# Substitutions in a minibinder against a RelE/ParE family toxin

The target was a bacterial RelE/ParE family toxin from a type II toxin-antitoxin system.

Target sequence: MAGYLLVPEARTDLHEILNYIAEDSVDSALRVHSRFIEIFELLAENPDAGHYREDLTSRPVRFFPVYSYLVVYLAGTSPVQIVRVLGGAQDVETILN

Starting minibinder sequence: NFMGKKLTKPQYRQVIKDSIALIAKLKRLKASGEATDDDRFVIQIFINVLRRRIAYKKEMIAQ

A model of the two together, with the target as the first chain:
Amino acid sequence: MAGYLLVPEARTDLHEILNYIAEDSVDSALRVHSRFIEIFELLAENPDAGHYREDLTSRPVRFFPVYSYLVVYLAGTSPVQIVRVLGGAQDVETILN
Amino acid sequence: NFMGKKLTKPQYRQVIKDSIALIAKLKRLKASGEATDDDRFVIQIFINVLRRRIAYKKEMIAQ
């Protein structure tokens, strides 16, 4: 079985990002949403596409950039699990540890 | 409201009209057979944002 799973915290992250963008432009939020879905599907089909950041965390998660955001996911599961979606300015090390 | 910039009433009316049209398009997308449950939830977030902004703009016209 192939696919991806947005864990509850990642779903919340994504919804907050999309709501923030939609307050400025719903058209932009629609495009950003579509791009995230494309990337989640890419990661489901190519679990090793992202890379580890051992400088940021010892957790066995990979990172994949989408615009100024980082998709944080577990590649070794079936389905692939999207763990967090973080803004580029956020302190990723603190958030993940 | 010294530092605030507000649209004119005709500009507010045009934005409301465009927002209503976008809500209609979003409802069609939400109803499509291709939308997942999470897609429908996200689209509803966008509809809710547009409705709130329409209400604000109607309030600005009423002033």
């Amino acid at each position: 079985m192939a696919g991806y799973l947005l864990v509850p915290e990642a779903r919340t992250d994504l919804h907050e990002i999309l709501n923030y963008i939609a307050e400025d432009s719903v058209d932009s939020a629609l495009r950003v949403h579509s791009r995230f879905i494309e990337i989640f599907e890419l990661l489901a089909e190519n679990p090793d596409a992202g890379h580890y950041r051992e400088d940021l965390t010892s957790r066995p998660v990979r990172f994949f950039p989408v615009y100024s955001y980082l998709v944080v996911y577990l590649a070794g599961t079936s389905p692939v699990q999207i763990v967090r979606v973080l803004g580029g300015a956020q302190d990723v090390e603190t958030i993940l540890n | 409201n010294f530092m605030g910039k507000k649209l004119t009433k005709p500009q507010y009316r045009q934005v409301i009209k465009d927002s209503i049209a976008l809500i209609a398009k979003l409802k069609r997308l939400k109803a499509s057979g291709e939308a997942t449950d999470d897609d429908r939830f996200v689209i509803q977030i966008f509809i809710n944002v547009l409705r709130r902004r329409i209400a604000y703009k109607k309030e600005m016209i009423a002033q």

All structures and binding changes described here were predicted computationally, and none was confirmed by measurement.

## Design 1: p.Val49Trp

The starting sequence served as the current lead. Its Val49, on the binder's second helix, rested against target Ala22 and Glu23, and p.Val49Trp replaced it with the largest aromatic side chain. Computationally, the binder carrying this substitution bound far less favorably than the current lead. No reliable binding pose emerged, perhaps because tryptophan could not fit where valine had lain close to the target's helix.

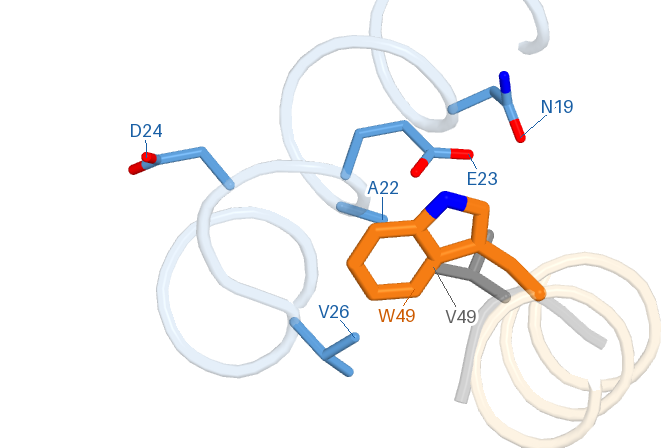
The p.Val49Trp variant laid onto the earlier pose, with the old side chain in gray, the new one in orange, and target residues including Ala22 and Glu23 in blue. Dashes in these pictures mark polar contacts in a single prediction; a bond that most other predictions lack is treated as absent in the text.

## Design 2: p.Arg52Glu

Binder Arg52 formed a salt bridge with target Glu23, and p.Arg52Glu reversed its charge. In this mutant, predicted target binding was diminished. The complex could not be modelled with confidence, but the likely cause was that an attraction had become a repulsion between acidic side chains.

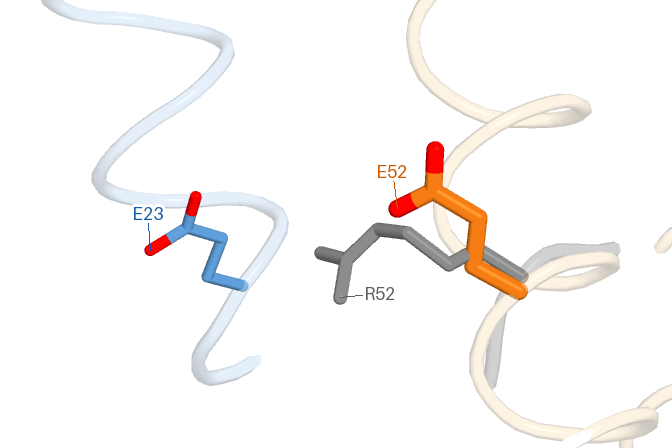
The p.Arg52Glu substitution with target Glu23.

## Design 3: p.Leu50Ser

The p.Leu50Ser substitution put a small polar residue where binder Leu50 had leaned on target Val26. The resulting complex was predicted to hold about as tightly as that of the current lead, which was retained. Ser50 only grazed Val26, and binder Arg53 lost its hydrogen bond to the backbone of target Glu23. Apparently neither the leucine contact nor that bond was essential.

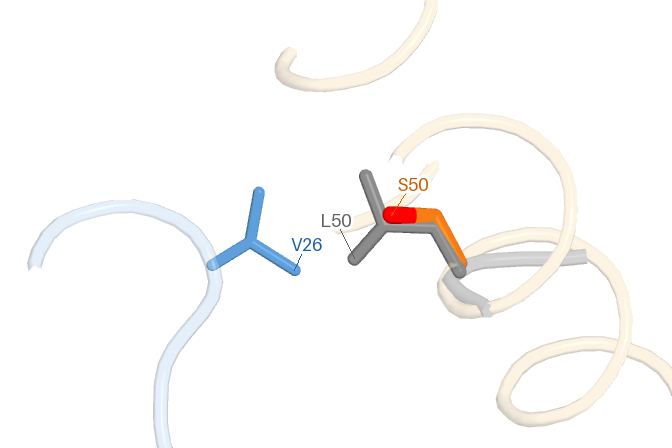
The p.Leu50Ser substitution with target Val26.

## Design 4: p.Val49Phe

With p.Val49Phe, a phenyl ring replaced the binder valine lying against target Ala22 and Glu23. Relative to the current lead, this made for a much poorer predicted binder, with no dependable pose. Phenylalanine kept the position hydrophobic, so the trouble probably lay in size and shape, as with tryptophan.

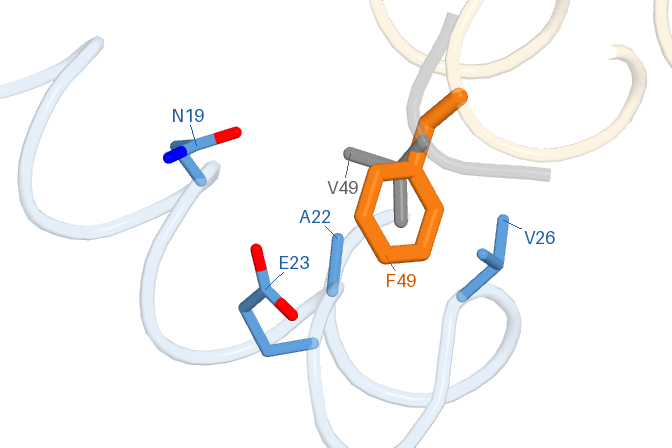
The p.Val49Phe substitution with target Asn19, Ala22, Glu23 and Val26.

## Design 5: p.Asp38His

Binder Asp38, early in the second helix, only brushed target Arg11 and the strand residue Leu6. The p.Asp38His substitution exchanged its acid for a mostly neutral ring. In the computation, this binder compared very unfavorably with the current lead. Its placement on the target was uncertain. Light as the original contact was, a negative charge near the positive Arg11 may have mattered.

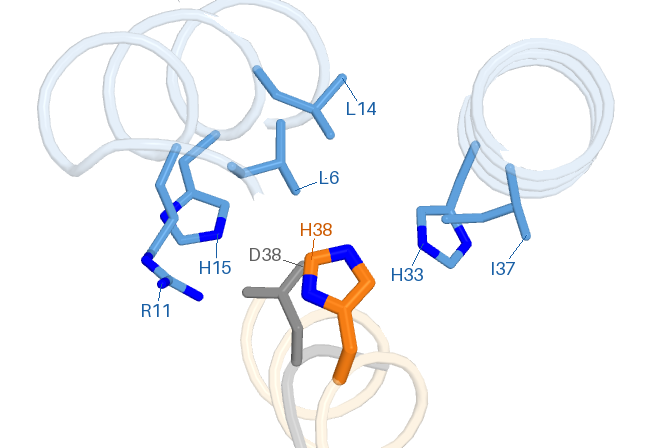
The p.Asp38His substitution with target residues including Leu6, Arg11 and His15.

## Design 6: p.Val42Tyr

Binder Val42 nestled against target Leu18 and His33, and p.Val42Tyr enlarged it considerably. The mutant's modelled binding was sharply diminished, and no convincing arrangement of the complex remained. The space beside those target residues plausibly suited a compact nonpolar group and could not take a long ring with a hydroxyl tip.

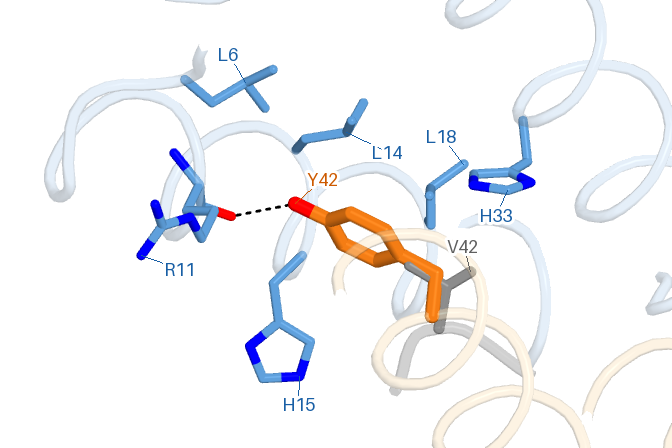
The p.Val42Tyr substitution with target residues including His15, Leu18 and His33.

## Design 7: p.Val42Gln

The p.Val42Gln substitution offered target Leu18 and His33 a flexible polar side chain in place of the same valine. This complex was predicted to hold far less tightly than that of the current lead, and its geometry was unresolved. Glutamine is slimmer than tyrosine but still longer and more polar than valine, and burying its amide against a leucine was probably costly.

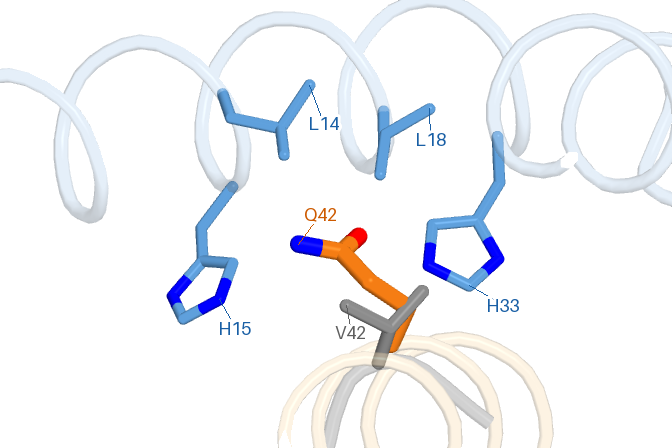
The p.Val42Gln variant laid onto the earlier pose, with target Leu14, His15, Leu18 and His33.

## Design 8: p.Val49Arg

In p.Val49Arg, the binder valine touching target Ala22 and Glu23 became long and positively charged. Relative to the current lead, the substitution produced a far poorer binder in the prediction. There was no trustworthy pose to show any pairing with Glu23. Aromatic and charged replacements had now fared alike, suggesting that bulk was their shared problem.

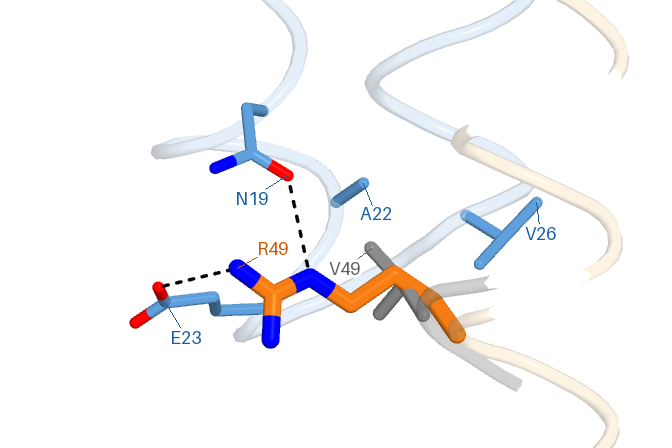
The p.Val49Arg substitution with target Asn19, Ala22, Glu23 and Val26.

## Design 9: p.Asp38Arg

The p.Asp38Arg substitution reversed the charge of the binder aspartate that skimmed target Leu6 and Arg11. Computationally, this design bound less favorably than the current lead. It could not be placed reliably, and repulsion from Arg11 was a reasonable suspect. Charge alone, however, did not explain why histidine had been more damaging.

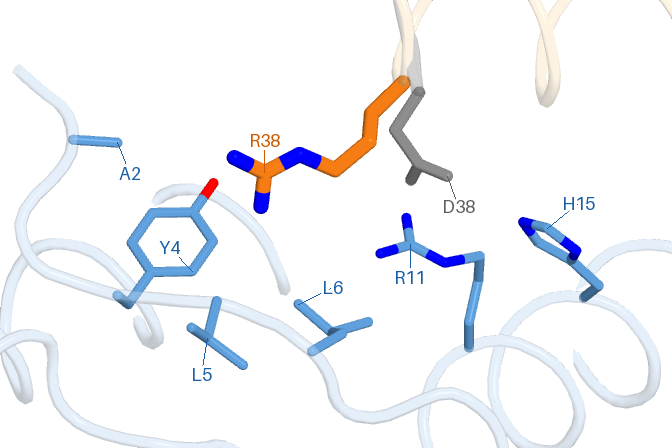
The p.Asp38Arg substitution with target residues including Leu6, Arg11 and His15.

## Design 10: p.Asp38Pro

With p.Asp38Pro, the same aspartate at the edge of target Leu6 and Arg11 gave way to a rigid, uncharged residue. Predicted binding was reduced in the mutant, and no clear pose was found. Like histidine and arginine, proline removed the negative charge, which may have been the common cost. It could also have strained the local backbone.

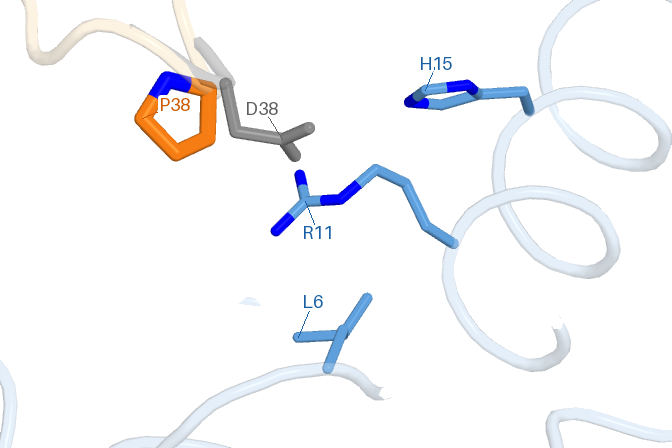
The p.Asp38Pro substitution with target Leu6, Arg11 and His15.

## Design 11: p.Arg53Glu

Binder Arg53 donated a hydrogen bond to the backbone of target Glu23, and p.Arg53Glu made the position acidic. The variant complex was computed to bind less tightly than that of the current lead, with no well-defined pose. Design 3 had lost that hydrogen bond without evident cost, so the likelier problem was a new negative charge near Glu23.

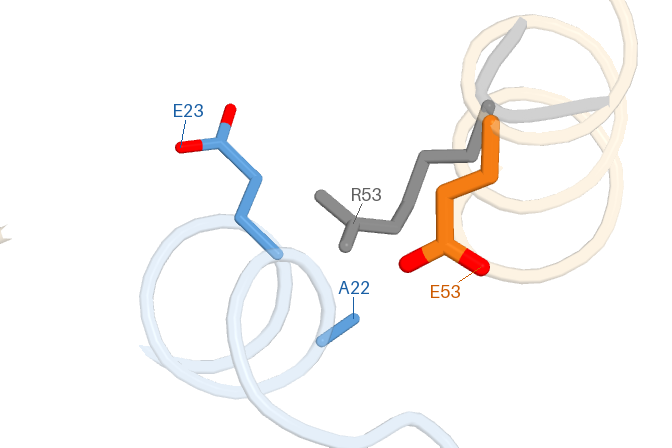
The p.Arg53Glu substitution with target Ala22 and Glu23.

## Design 12: p.Asp38Glu

The p.Asp38Glu substitution added a methylene group to the binder acid that just reached target Leu6 and Arg11. Relative to the current lead, it gave a roughly equivalent predicted binder and was not carried forward.

Glu38 lay against target Arg11, formed a salt bridge with it and hydrogen-bonded to target His15. As the only tolerated replacement here, it supported the idea that negative charge was what counted. The added contacts brought no clear gain, possibly because a longer side chain costs more to hold still.

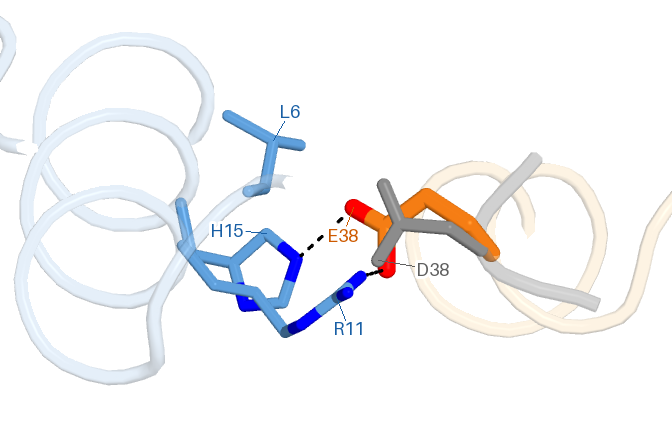
The p.Asp38Glu substitution with target Leu6, Arg11 and His15.

## Design 13: p.Ile43Tyr

Binder Ile43, on the second helix, had no consistent contact with the target, and p.Ile43Tyr made it aromatic. Computationally, the binder carrying tyrosine bound more favorably, and it became the current lead.

Tyr43 settled against target Leu30 and His33. Elsewhere, binder Asp38 now pressed on target Arg11, and binder Val49 reached target Val26. The ring probably spanned a gap that isoleucine could not, offering a broad face to both the leucine and the histidine.

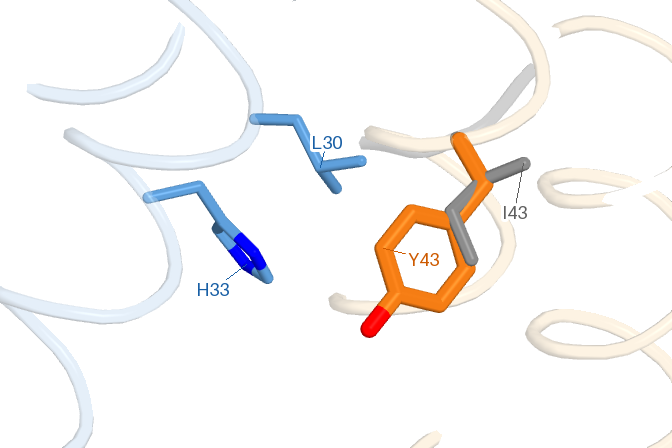
The p.Ile43Tyr substitution with target Leu30 and His33.

## Design 14: p.Leu50Phe

With Tyr43 in place, p.Leu50Phe enlarged the binder leucine that met target Val26. The mutant's predicted binding was greatly diminished, and it had no credible pose. Since serine had been tolerated here earlier, the position seemed to accept a smaller side chain while lacking room for a rigid ring.

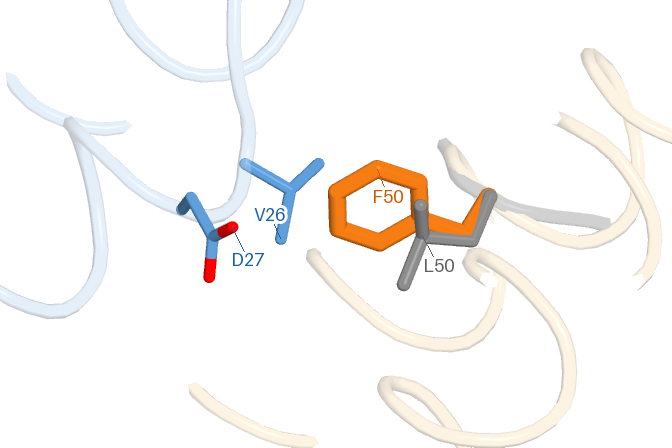
The p.Leu50Phe variant laid onto the earlier pose, with target Val26 and Asp27.

## Design 15: p.Ile45Met

In the current lead, binder Ile45 sat against target Asn19, and p.Ile45Met swapped it for an unbranched side chain. The complex with this variant was predicted to bind much more tightly, making the design with Tyr43 and Met45 the current lead.

Met45 kept the Asn19 contact and also reached target Leu18. Methionine's length and flexibility likely let it join the hydrophobic cluster that binder Val42 and Phe46 formed around that leucine.

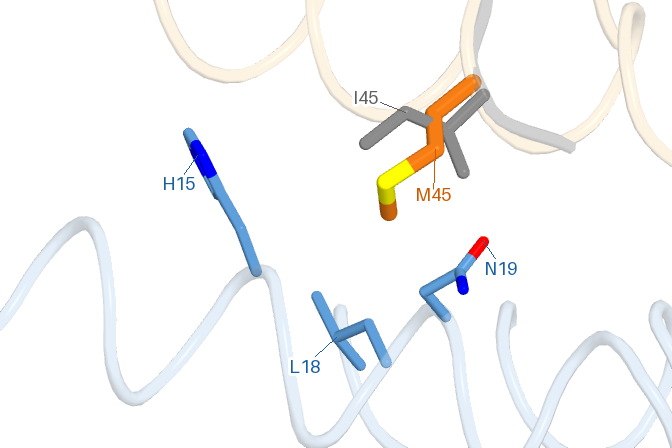
The p.Ile45Met substitution with target His15, Leu18 and Asn19.

## Design 16: p.Lys57Ser

Binder Lys57, late in the second helix, made no lasting target contact, and p.Lys57Ser left it small and neutral. Relative to the current lead, this made a better predicted binder, so Ser57 was carried forward too.

Serine did not engage the target either, and a contact between binder Lys25 and target Leu30 disappeared. The contacts did not explain the gain.

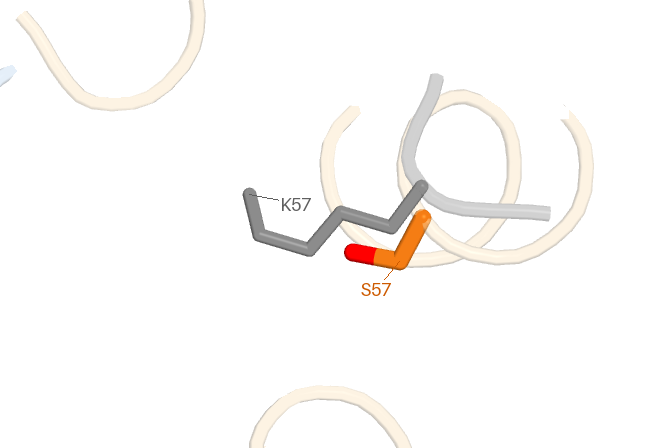
The p.Lys57Ser substitution, with no target residue close enough to be drawn.

## Design 17: p.Tyr43Ile

The p.Tyr43Ile substitution restored the original isoleucine where binder Tyr43 covered target Leu30 and His33, keeping Met45 and Ser57. Computationally, this binder compared unfavorably with the current lead, so tyrosine stayed. Ile43 again fell short of steady contact, suggesting that the ring still contributed alongside the later substitutions.

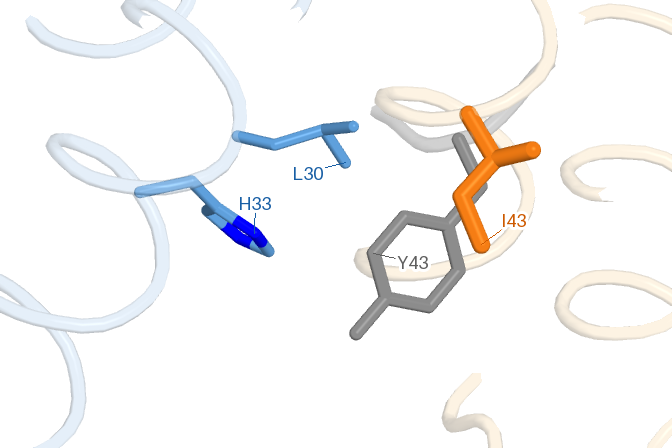
The p.Tyr43Ile substitution with target Leu30 and His33.

## The final design: p.Ile43Tyr, p.Ile45Met and p.Lys57Ser

Design 16 was the best overall, with a confidently modelled interface and far better predicted binding than the start.

Final sequence: NFMGKKLTKPQYRQVIKDSIALIAKLKRLKASGEATDDDRFVYQMFINVLRRRIAYSKEMIAQ

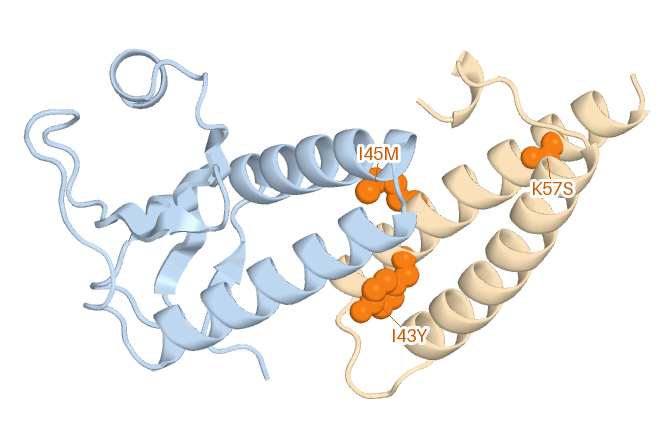
The whole final complex, with the target in pale blue, the binder in pale orange and the side chains that differ from the start as orange spheres.

## What the predictions favored

The predictions favored a largely hydrophobic face on the binder's second helix, laid against a helical surface of the target. At its center, binder Phe46 touched target Leu18, Ala22, Val26, Ala29 and Leu30. From the first helix, binder Leu22 met target Val26, while binder Leu26 and Leu29 met target Leu30. Binder Asp39 hydrogen-bonded to target His33, and binder Phe41 rested on target His15. None of these binder positions was varied, so their preferences remained untested.

Around that center, the favored side chains seemed to match the available room. Reach helped at binder positions 43 and 45, with tyrosine over target Leu30 and His33 and methionine against target Leu18 and Asn19. Compact valine was preferred at binder positions 42 and 49, while position 50 accepted leucine or serine.

At the edges, the predictions favored complementary charge: an acid at binder position 38 near target Arg11, and arginine over glutamate at binder positions 52 and 53 near target Glu23. Serine was preferred to lysine at binder position 57 for reasons that stayed unclear. The changes to avoid in the binder, by these predictions, were larger side chains at 42 and 49, a phenyl ring at 50, loss of the negative charge at 38, and acids at 52 or 53.